User: The target is a heavy metal transporter from Nocardia.

Target sequence: MSTATFSVDGLHCEGCVNTVEQSISAIPDVRSVRVDLDIKGTSTVTVDADHDMKPDEIQRALDSGGNFTVV

Starting nanobody, numbered sequentially: QWQLVESGGGLVQAGGSLRLSCTASGFTGIIISEGWYRQTAGNEREWVAFILSSGILYYADSVKGRFTISRDNAKNTVYLQMNSLKPEDTAVYYCAAKDRANRGYYHWGQGTPVTVSS

Predicted complex (target, then binder):
């Protein structure tokens, strides 16, 4: 079990929070996802998973949901 | 009630192929991911291959290039085509699905044993 935090750009509304949460929750071994939304800046995404999550795994999942960039 | 039913497991020689199927029934929600875990004796389950509702495919490094996951939406069935099987692939294979409402848990099938002889 590990917790990782990522900075993600491109979240501009509350609807984006649900999209990001669903996209990341679908990755194998993910147990929970939390988004601290910052519409005007970079939002913080916290992921609990059964393996260490890498930024490229997160970015791959988000690419299908919109123009979201892990920074 | 959700029911996930696996089929297609069995005994095969190394280098051979098997195709596993997982059919879902009784489902009324939204599935966000489906796929396969496997478990060897004395070890925890490990993920093998997943297909997300977005269409993204995930493969564990140990099976990449040998296994292919696909979905037939008309039959509500997920397939795992396992080629170039190795004795290390011997395990009980479990179908797993995650719905949108209960993102912290997988729904599990009963498991189908696969034995790869050398």
């Amino acid at each position: 079990m590990s917790t990782a935090t990522f900075s993600v750009d491109g979240l501009h509304c509350e609807g984006c929070v649900n999209t990001v949460e669903q996209s990341i929750s679908a990755i194998p071994d993910v147990r929970s996802v939390r988004v601290d939304l910052d519409i005007k800046g970079t939002s913080t995404v916290t992921v609990d998973a059964d393996h260490d999550m890498k930024p490229d795994e997160i970015q791959r999942a988000l690419d299908s949901g919109g123009n979201f960039t892990v920074v | 009630q959700w029911q996930l039913v696996e089929s297609g497991g069995g005994l095969v020689q190394a280098g051979g192929s098997l195709r596993l199927s997982c059919t879902a029934s009784g489902f009324t929600g939204i599935i966000i991911s489906e796929g396969w875990y496997r478990q060897t004796a004395g070890n925890e389950r490990e993920w093998v291959a997943f297909i997300l509702s977005s269409g993204i495919l995930y493969y564990a490094d140990s099976v990449k290039g040998r296994f292919t996951i696909s979905r037939d939406n008309a039959k509500n069935t997920v397939y795992l085509q396992m080629n170039s099987l190795k004795p290390e692939d011997t395990a009980v294979y479990y179908c797993a699905a995650k719905d949108r409402a209960n993102r912290g848990y997988y729904h599990w099938g009963q498991g189908t044993p696969v034995t790869v002889s050398s």

Expert: All structures and binding changes here are computational predictions, unconfirmed by measurement.

User: What is expected from swapping the binder's serine 33 to glycine, leucine 52 to aspartate and isoleucine 56 to threonine?

Expert: Binding is likely impaired, so the starting design remains the incumbent, the best so far. Its Ser33 and Leu52 touch target Ala26, and its Ile56 meets target Arg60 and Ala61. Losing nonpolar surface may hurt, but this candidate cannot be placed reliably.

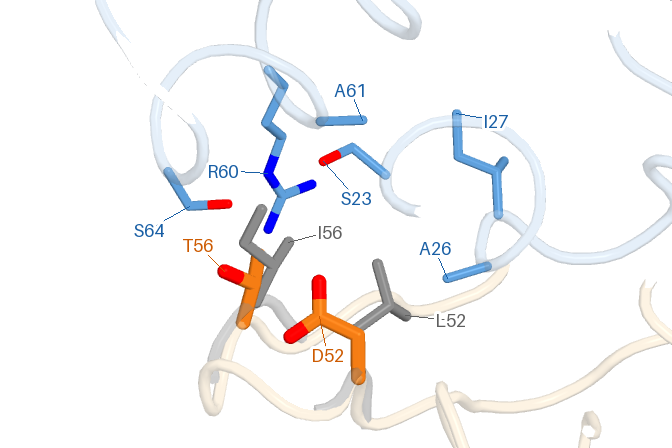
Leucine 52 to aspartate and isoleucine 56 to threonine, overlaid on the incumbent's pose, with old side chains gray, new ones orange and target residues, including Ala26 and Arg60, blue. Only one of the repeated predictions is pictured each time, with dashes for its possible hydrogen bonds; the text counts only contacts that most of the models share.

User: Does serine 33 to glycine, leucine 52 to aspartate and lysine 98 to aspartate give a tighter hold?

Expert: Seemingly not; the predicted grip loosens. Binder Lys98 hydrogen-bonds to the backbone of target Ser25 and Val30. Aspartate cannot donate those bonds, a plausible cost, though its position is uncertain.

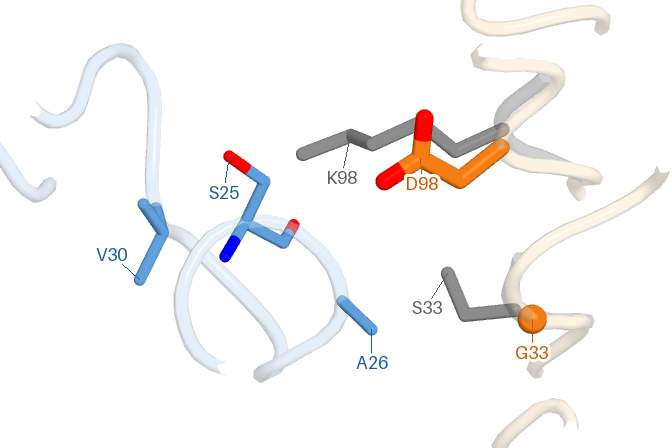
Lysine 98 to aspartate and serine 33 to glycine, overlaid on the incumbent's pose beside target Ser25, Ala26 and Val30.

User: Following isoleucine 32 to leucine and arginine 103 to leucine, how does the binder compare?

Expert: It is predicted to bind comparably, and the incumbent stays. Binder residue 32 shifts from target Ser25 and Ala26 to Gln22. Leu103 still touches target Glu21 and Ser25 but loses arginine's salt bridge to Glu21 and hydrogen bond to Asn18, suggesting those bonds are dispensable.

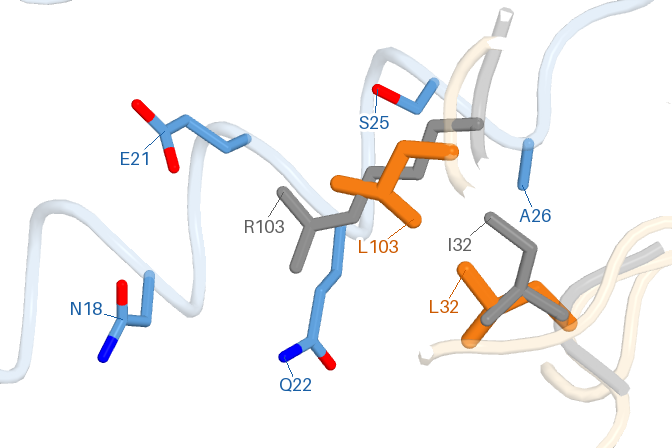
Arginine 103 to leucine and isoleucine 32 to leucine, near target Glu21, Gln22 and Ser25.

User: Report the expected outcome of isoleucine 32 to phenylalanine and serine 54 to leucine.

Expert: Binding is likely impaired. Binder Ile32 rests against target Ser25 and Ala26, while binder Ser54 grazes target Ser64. Larger side chains may crowd these helices, but no dependable arrangement emerges to show it.

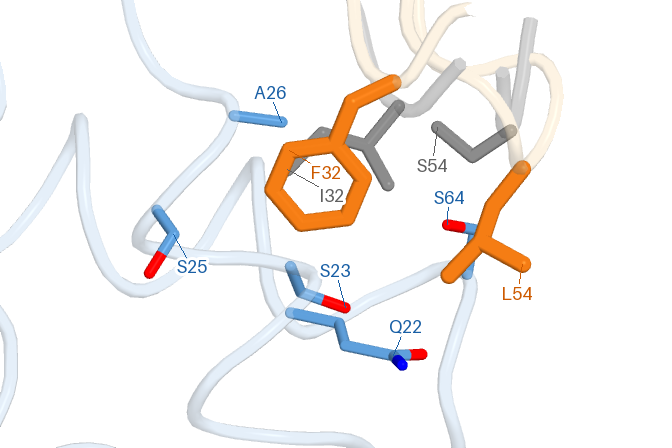
Isoleucine 32 to phenylalanine and serine 54 to leucine, near target Ala26 and Ser64.

User: Does a candidate with leucine 52 to methionine, arginine 103 to tyrosine and glycine 104 to isoleucine hold tighter?

Expert: Seemingly not; its modelled grip weakens. Binder Gly104 only brushes target Arg31, and isoleucine could restrict the loop just as residue 103 loses its charge. With the new contacts unresolved, the cause stays open.

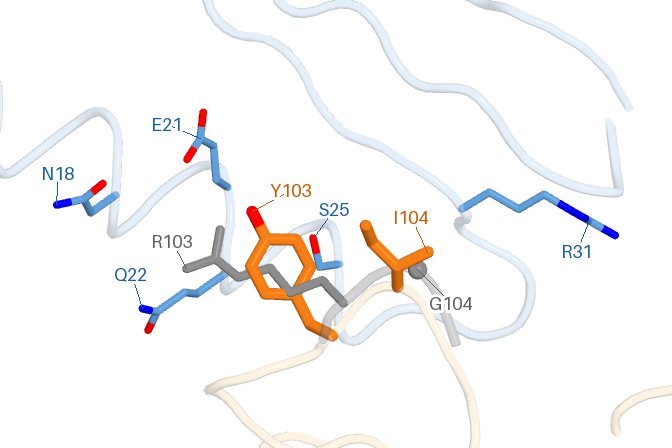
Arginine 103 to tyrosine and glycine 104 to isoleucine, near target Glu21 and Arg31.

User: After leucine 52 to tryptophan and tyrosine 58 to aspartate, how does binding compare?

Expert: It is predicted to be worse, with no trustworthy placement. Binder Tyr58 covers target Ile27 and Pro28, a nonpolar patch ill suited to aspartate. Tryptophan may also be too bulky beside target Ala26.

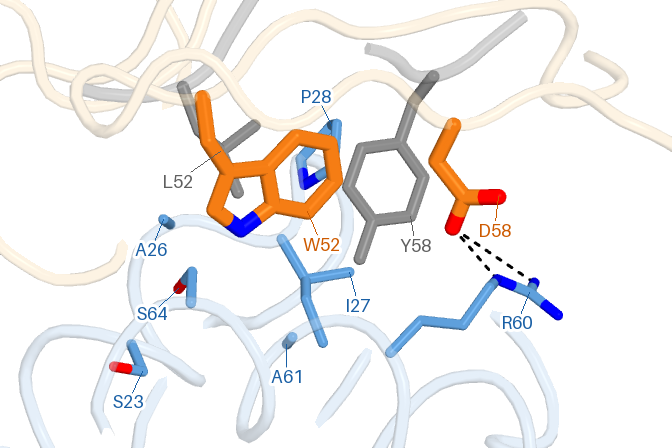
Leucine 52 to tryptophan and tyrosine 58 to aspartate, near target Ala26, Ile27 and Pro28.

User: What is expected of isoleucine 56 to aspartate, arginine 100 to histidine and arginine 103 to histidine?

Expert: Binding is likely impaired. The binder's arginines reach target Asn18, Glu21 and Gln22, which shorter, mostly neutral histidines may not. Aspartate could in principle pair with target Arg60, but the geometry is too uncertain to tell.

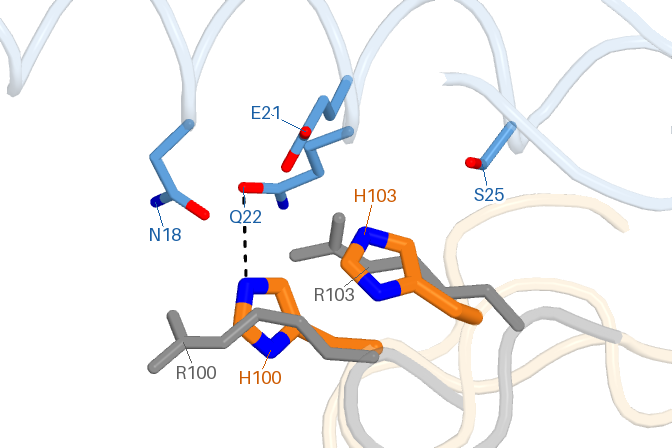
Arginine 100 to histidine and arginine 103 to histidine, near target Asn18, Glu21 and Gln22.

User: Is the hold tighter with isoleucine 56 to glutamine, lysine 98 to isoleucine and arginine 103 to tyrosine?

Expert: Seemingly not; the computed grip loosens, and the fit is unclear. Like aspartate earlier, isoleucine cannot replace Lys98's hydrogen bonds to the target backbone, although the other swaps may contribute.

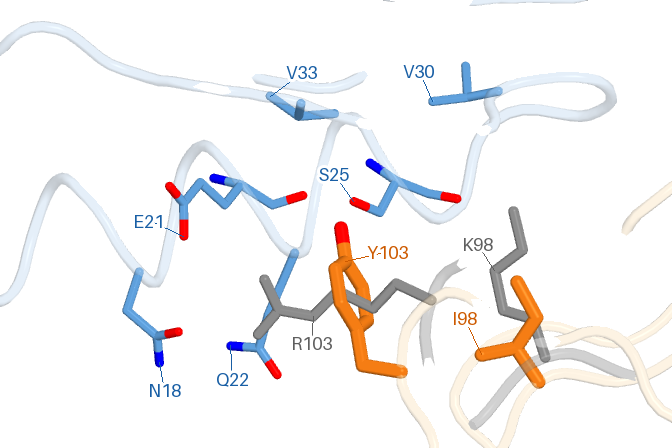
Arginine 103 to tyrosine and lysine 98 to isoleucine, overlaid on the incumbent's pose beside target Glu21, Ser25 and Val30.

User: Following isoleucine 32 to phenylalanine, phenylalanine 50 to tyrosine and leucine 52 to asparagine, how does the binder fare?

Expert: It is predicted to bind worse. Binder Phe50 and Leu52 lie against target Pro28 and Ala26, whose side chains offer no hydrogen-bond partners. Added polarity may be unwelcome there, though the new contacts are unknown.

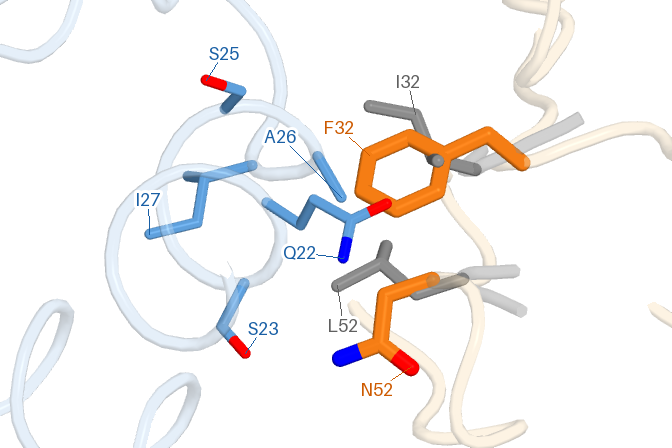
Isoleucine 32 to phenylalanine and leucine 52 to asparagine, overlaid on the incumbent's pose beside target Ser25 and Ala26.

User: Report the expected outcome of isoleucine 32 to leucine, tyrosine 58 to phenylalanine and glycine 104 to alanine.

Expert: Binding is likely much improved, and this candidate becomes the incumbent. Binder Phe58 keeps contact with target Ile27 and Pro28 and adds Glu57. Leu32 touches target Ala26 but no longer Ser25, and Ala104 still only grazes target Arg31. Alanine might steady the loop, but these modest changes neither explain so large a gain nor single out one swap.

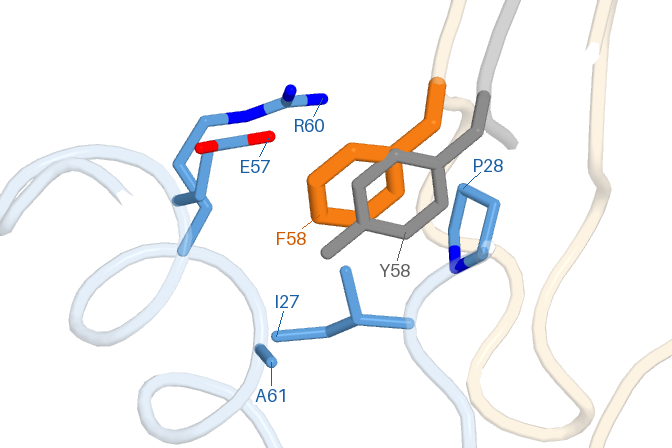
Tyrosine 58 to phenylalanine, near target Ile27, Pro28 and Glu57.

User: Does isoleucine 56 to valine with phenylalanine 58 to tyrosine tighten the hold?

Expert: Seemingly yes; predicted binding improves, making this the incumbent, with Leu32 and Ala104 retained. Restored Tyr58 keeps the ring contacts and now hydrogen-bonds to the backbone of target Glu57 and Ala61. Val56 touches target Arg60 but gives up Ala61. The smaller valine may let the hydroxyl settle against that helix, though neither swap is tested alone.

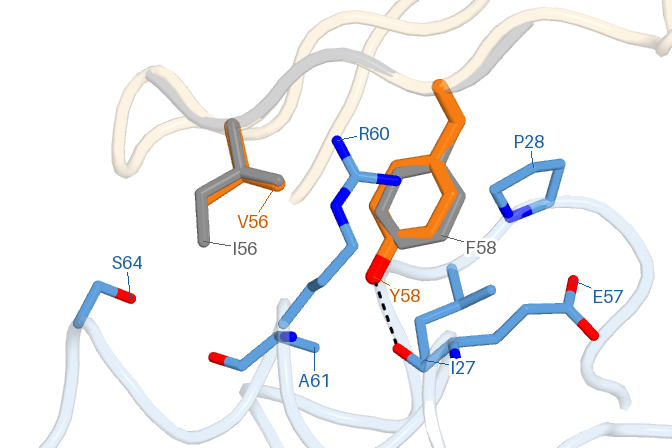
Phenylalanine 58 to tyrosine and isoleucine 56 to valine, near target Glu57, Arg60 and Ala61.

User: After leucine 52 to aspartate, arginine 100 to isoleucine and arginine 103 to alanine, how does binding compare?

Expert: It is predicted to be far worse. Binder residues 52 and 100 still meet target Ala26 and Gln22, but Ala103 hardly reaches target Ser25, where arginine rested. Binder Tyr37 also loses its bond to target Asp29's backbone, and Val56 leaves target Arg60. Pressing a charge against Ala26 may be costly, consistent with the earlier Asp52 candidates.

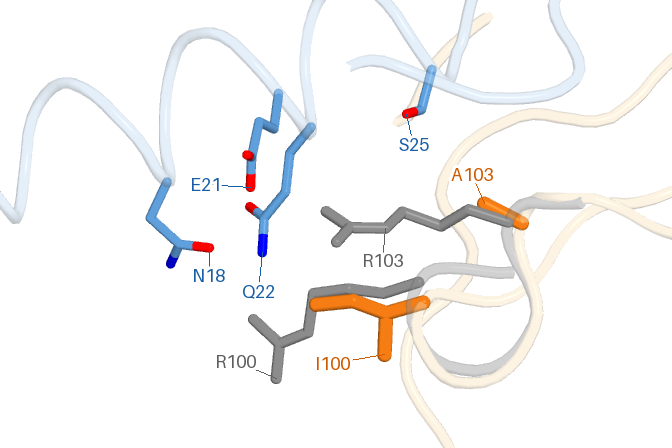
Arginine 103 to alanine and arginine 100 to isoleucine, near target Gln22 and Ser25.

User: What is expected from phenylalanine 50 to leucine, valine 56 to leucine and tyrosine 106 to valine?

Expert: Binding is likely severely impaired, with no reliable docking. Valine cannot reproduce binder Tyr106's hydrogen bond to target Asp29's backbone, and Leu50 may cover target Pro28 less well than a ring.

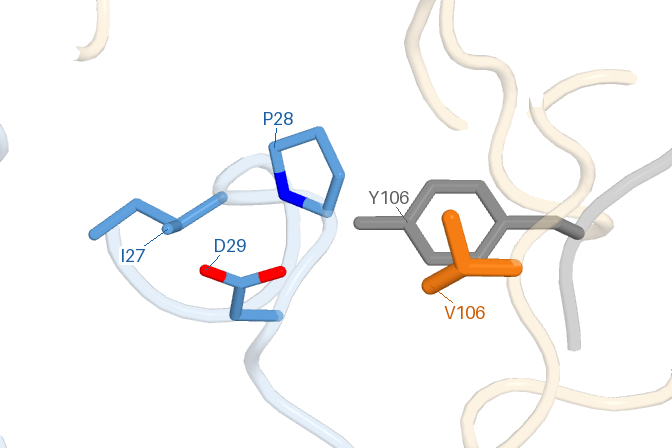
Tyrosine 106 to valine, near target Pro28 and Asp29.

User: Does a candidate with leucine 52 to serine, tyrosine 58 to isoleucine and lysine 98 to phenylalanine hold tighter?

Expert: Seemingly not; its predicted grip loosens greatly. Binder Tyr58 and Lys98 both hydrogen-bond to the target backbone, which neither replacement side chain can do. That may matter, though the resulting complex is poorly defined.

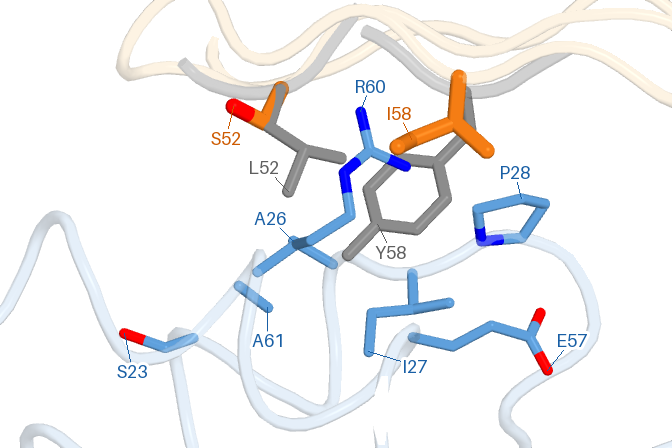
Tyrosine 58 to isoleucine and leucine 52 to serine, overlaid on the incumbent's pose beside target Ala26, Pro28 and Glu57.

User: Following serine 33 to glycine, leucine 52 to aspartate and tyrosine 58 to leucine, how does the binder compare?

Expert: It is predicted to bind far worse, in no settled orientation. Binder Ser33 hydrogen-bonds to target Ala26's backbone while Leu52 leans on the same residue. Disturbing both and removing Tyr58's ring probably compounds the damage.

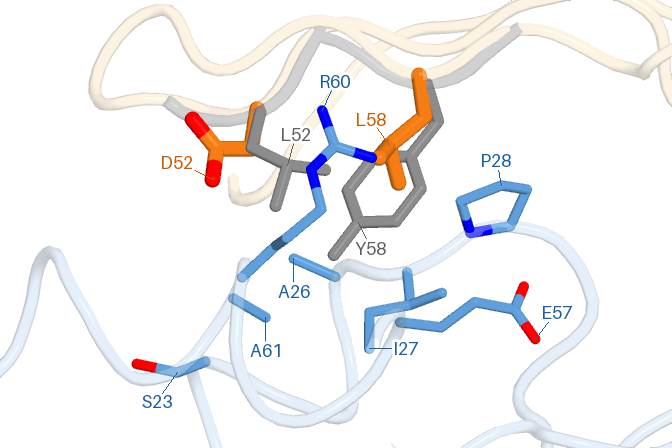
Tyrosine 58 to leucine and leucine 52 to aspartate, overlaid on the incumbent's pose beside target Ala26, Ile27 and Pro28.

User: Report the expected outcome of phenylalanine 50 to tyrosine, arginine 103 to lysine and alanine 104 to aspartate.

Expert: Binding is likely greatly impaired. The swaps add a hydroxyl near target Pro28 and an acid near target Arg31. The latter sounds complementary, but without a credible placement, contacts cannot explain the drop.

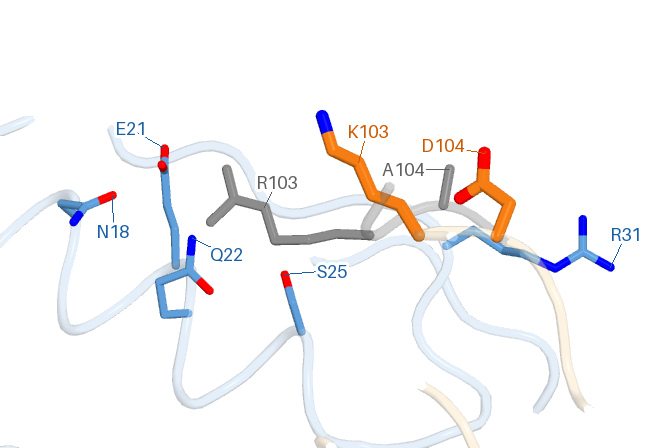
Arginine 103 to lysine and alanine 104 to aspartate, near target Ser25 and Arg31.

User: Is the hold tighter with tyrosine 58 to leucine and arginine 100 to tyrosine?

Expert: Seemingly not; the modelled grip weakens sharply. Binder Tyr100 still meets target Gln22. Leu58 touches target Ile27 and Arg60 but loses Pro28, Glu57 and the backbone hydrogen bonds, making position 58 the likelier cause.

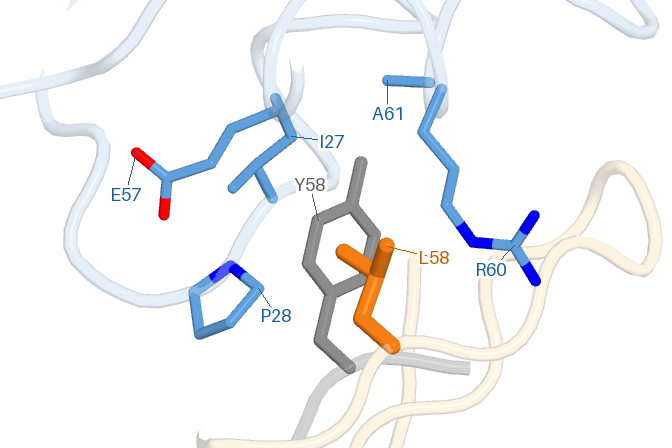
Tyrosine 58 to leucine, near target Ile27, Pro28 and Arg60.

User: After serine 54 to arginine and tyrosine 106 to leucine, how does binding compare?

Expert: It is predicted to be far worse. The incumbent's Ser54 hydrogen-bonds to target Ser64, whereas arginine merely rests there. Leu106 only skims target Pro28, and binder positions 106 and 37 both lose their bonds to target Asp29's backbone. These polar losses probably outweigh the contacts gained elsewhere.

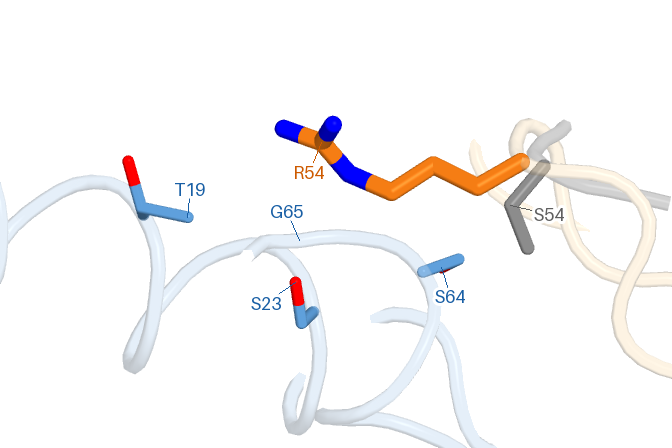
Serine 54 to arginine, near target Ser23 and Ser64.

User: What is expected from tyrosine 58 to phenylalanine, arginine 100 to serine and arginine 103 to tyrosine?

Expert: Binding is likely much impaired. Binder Phe58 keeps the ring contacts without the hydrogen bonds, and Ser100 scarcely reaches target Gln22. Tyr103 adds contacts with target Arg31 and Ser32 and a bond to Val33's backbone, apparently too little to compensate.

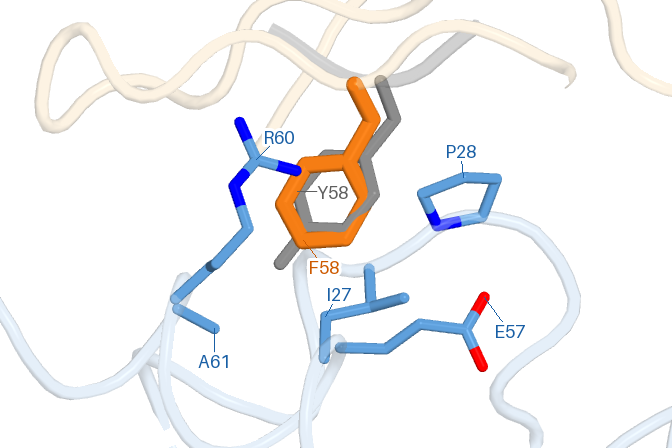
Tyrosine 58 to phenylalanine, near target Pro28, Glu57 and Ala61.

User: Which design is best overall?

Expert: The incumbent, carrying isoleucine 32 to leucine, isoleucine 56 to valine and glycine 104 to alanine. It is predicted to bind far better than the start, with moderate confidence in its interface.

Final sequence: QWQLVESGGGLVQAGGSLRLSCTASGFTGIILSEGWYRQTAGNEREWVAFILSSGVLYYADSVKGRFTISRDNAKNTVYLQMNSLKPEDTAVYYCAAKDRANRAYYHWGQGTPVTVSS

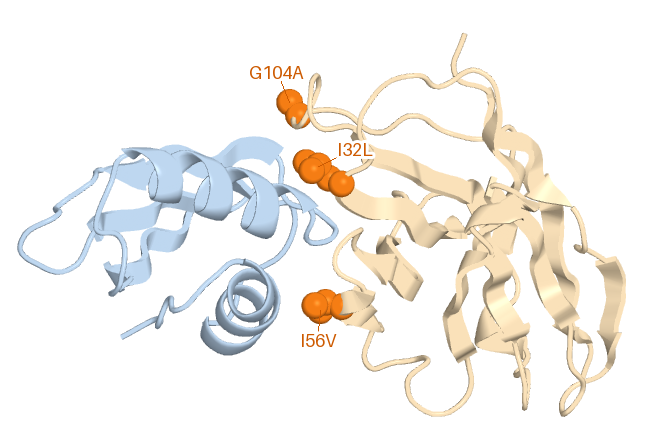
The final complex, with the target pale blue, the binder pale orange and side chains that differ from the start as orange spheres.

User: What does this target want from a binder?

Expert: The predictions favor nonpolar cover over target Ala26, Ile27 and Pro28, supplied by the binder's Leu32 and Leu52 and the rings of Trp47, Phe50 and Tyr58. Beside the compact Val56, tyrosine seems best at 58 because it also bonds to the target backbone.

They also favor keeping the surrounding hydrogen bonds: binder Ser33 to target Ala26, Lys98 to target Ser25 and Val30, Tyr37 and Tyr106 to target Asp29, Ser54 to target Ser64, and Leu57's backbone to target Arg60. Long side chains at binder positions 100 and 103 maintain contact with target Gln22 and Ser25, apparently without needing a salt bridge, while 104 stays small.

The predictions argue against charge at binder position 52, phenylalanine at 32, losing the ring at 58, and removing the hydrogen-bond donors at 33, 98 or 106. Since every candidate combines swaps, each preference remains an inference.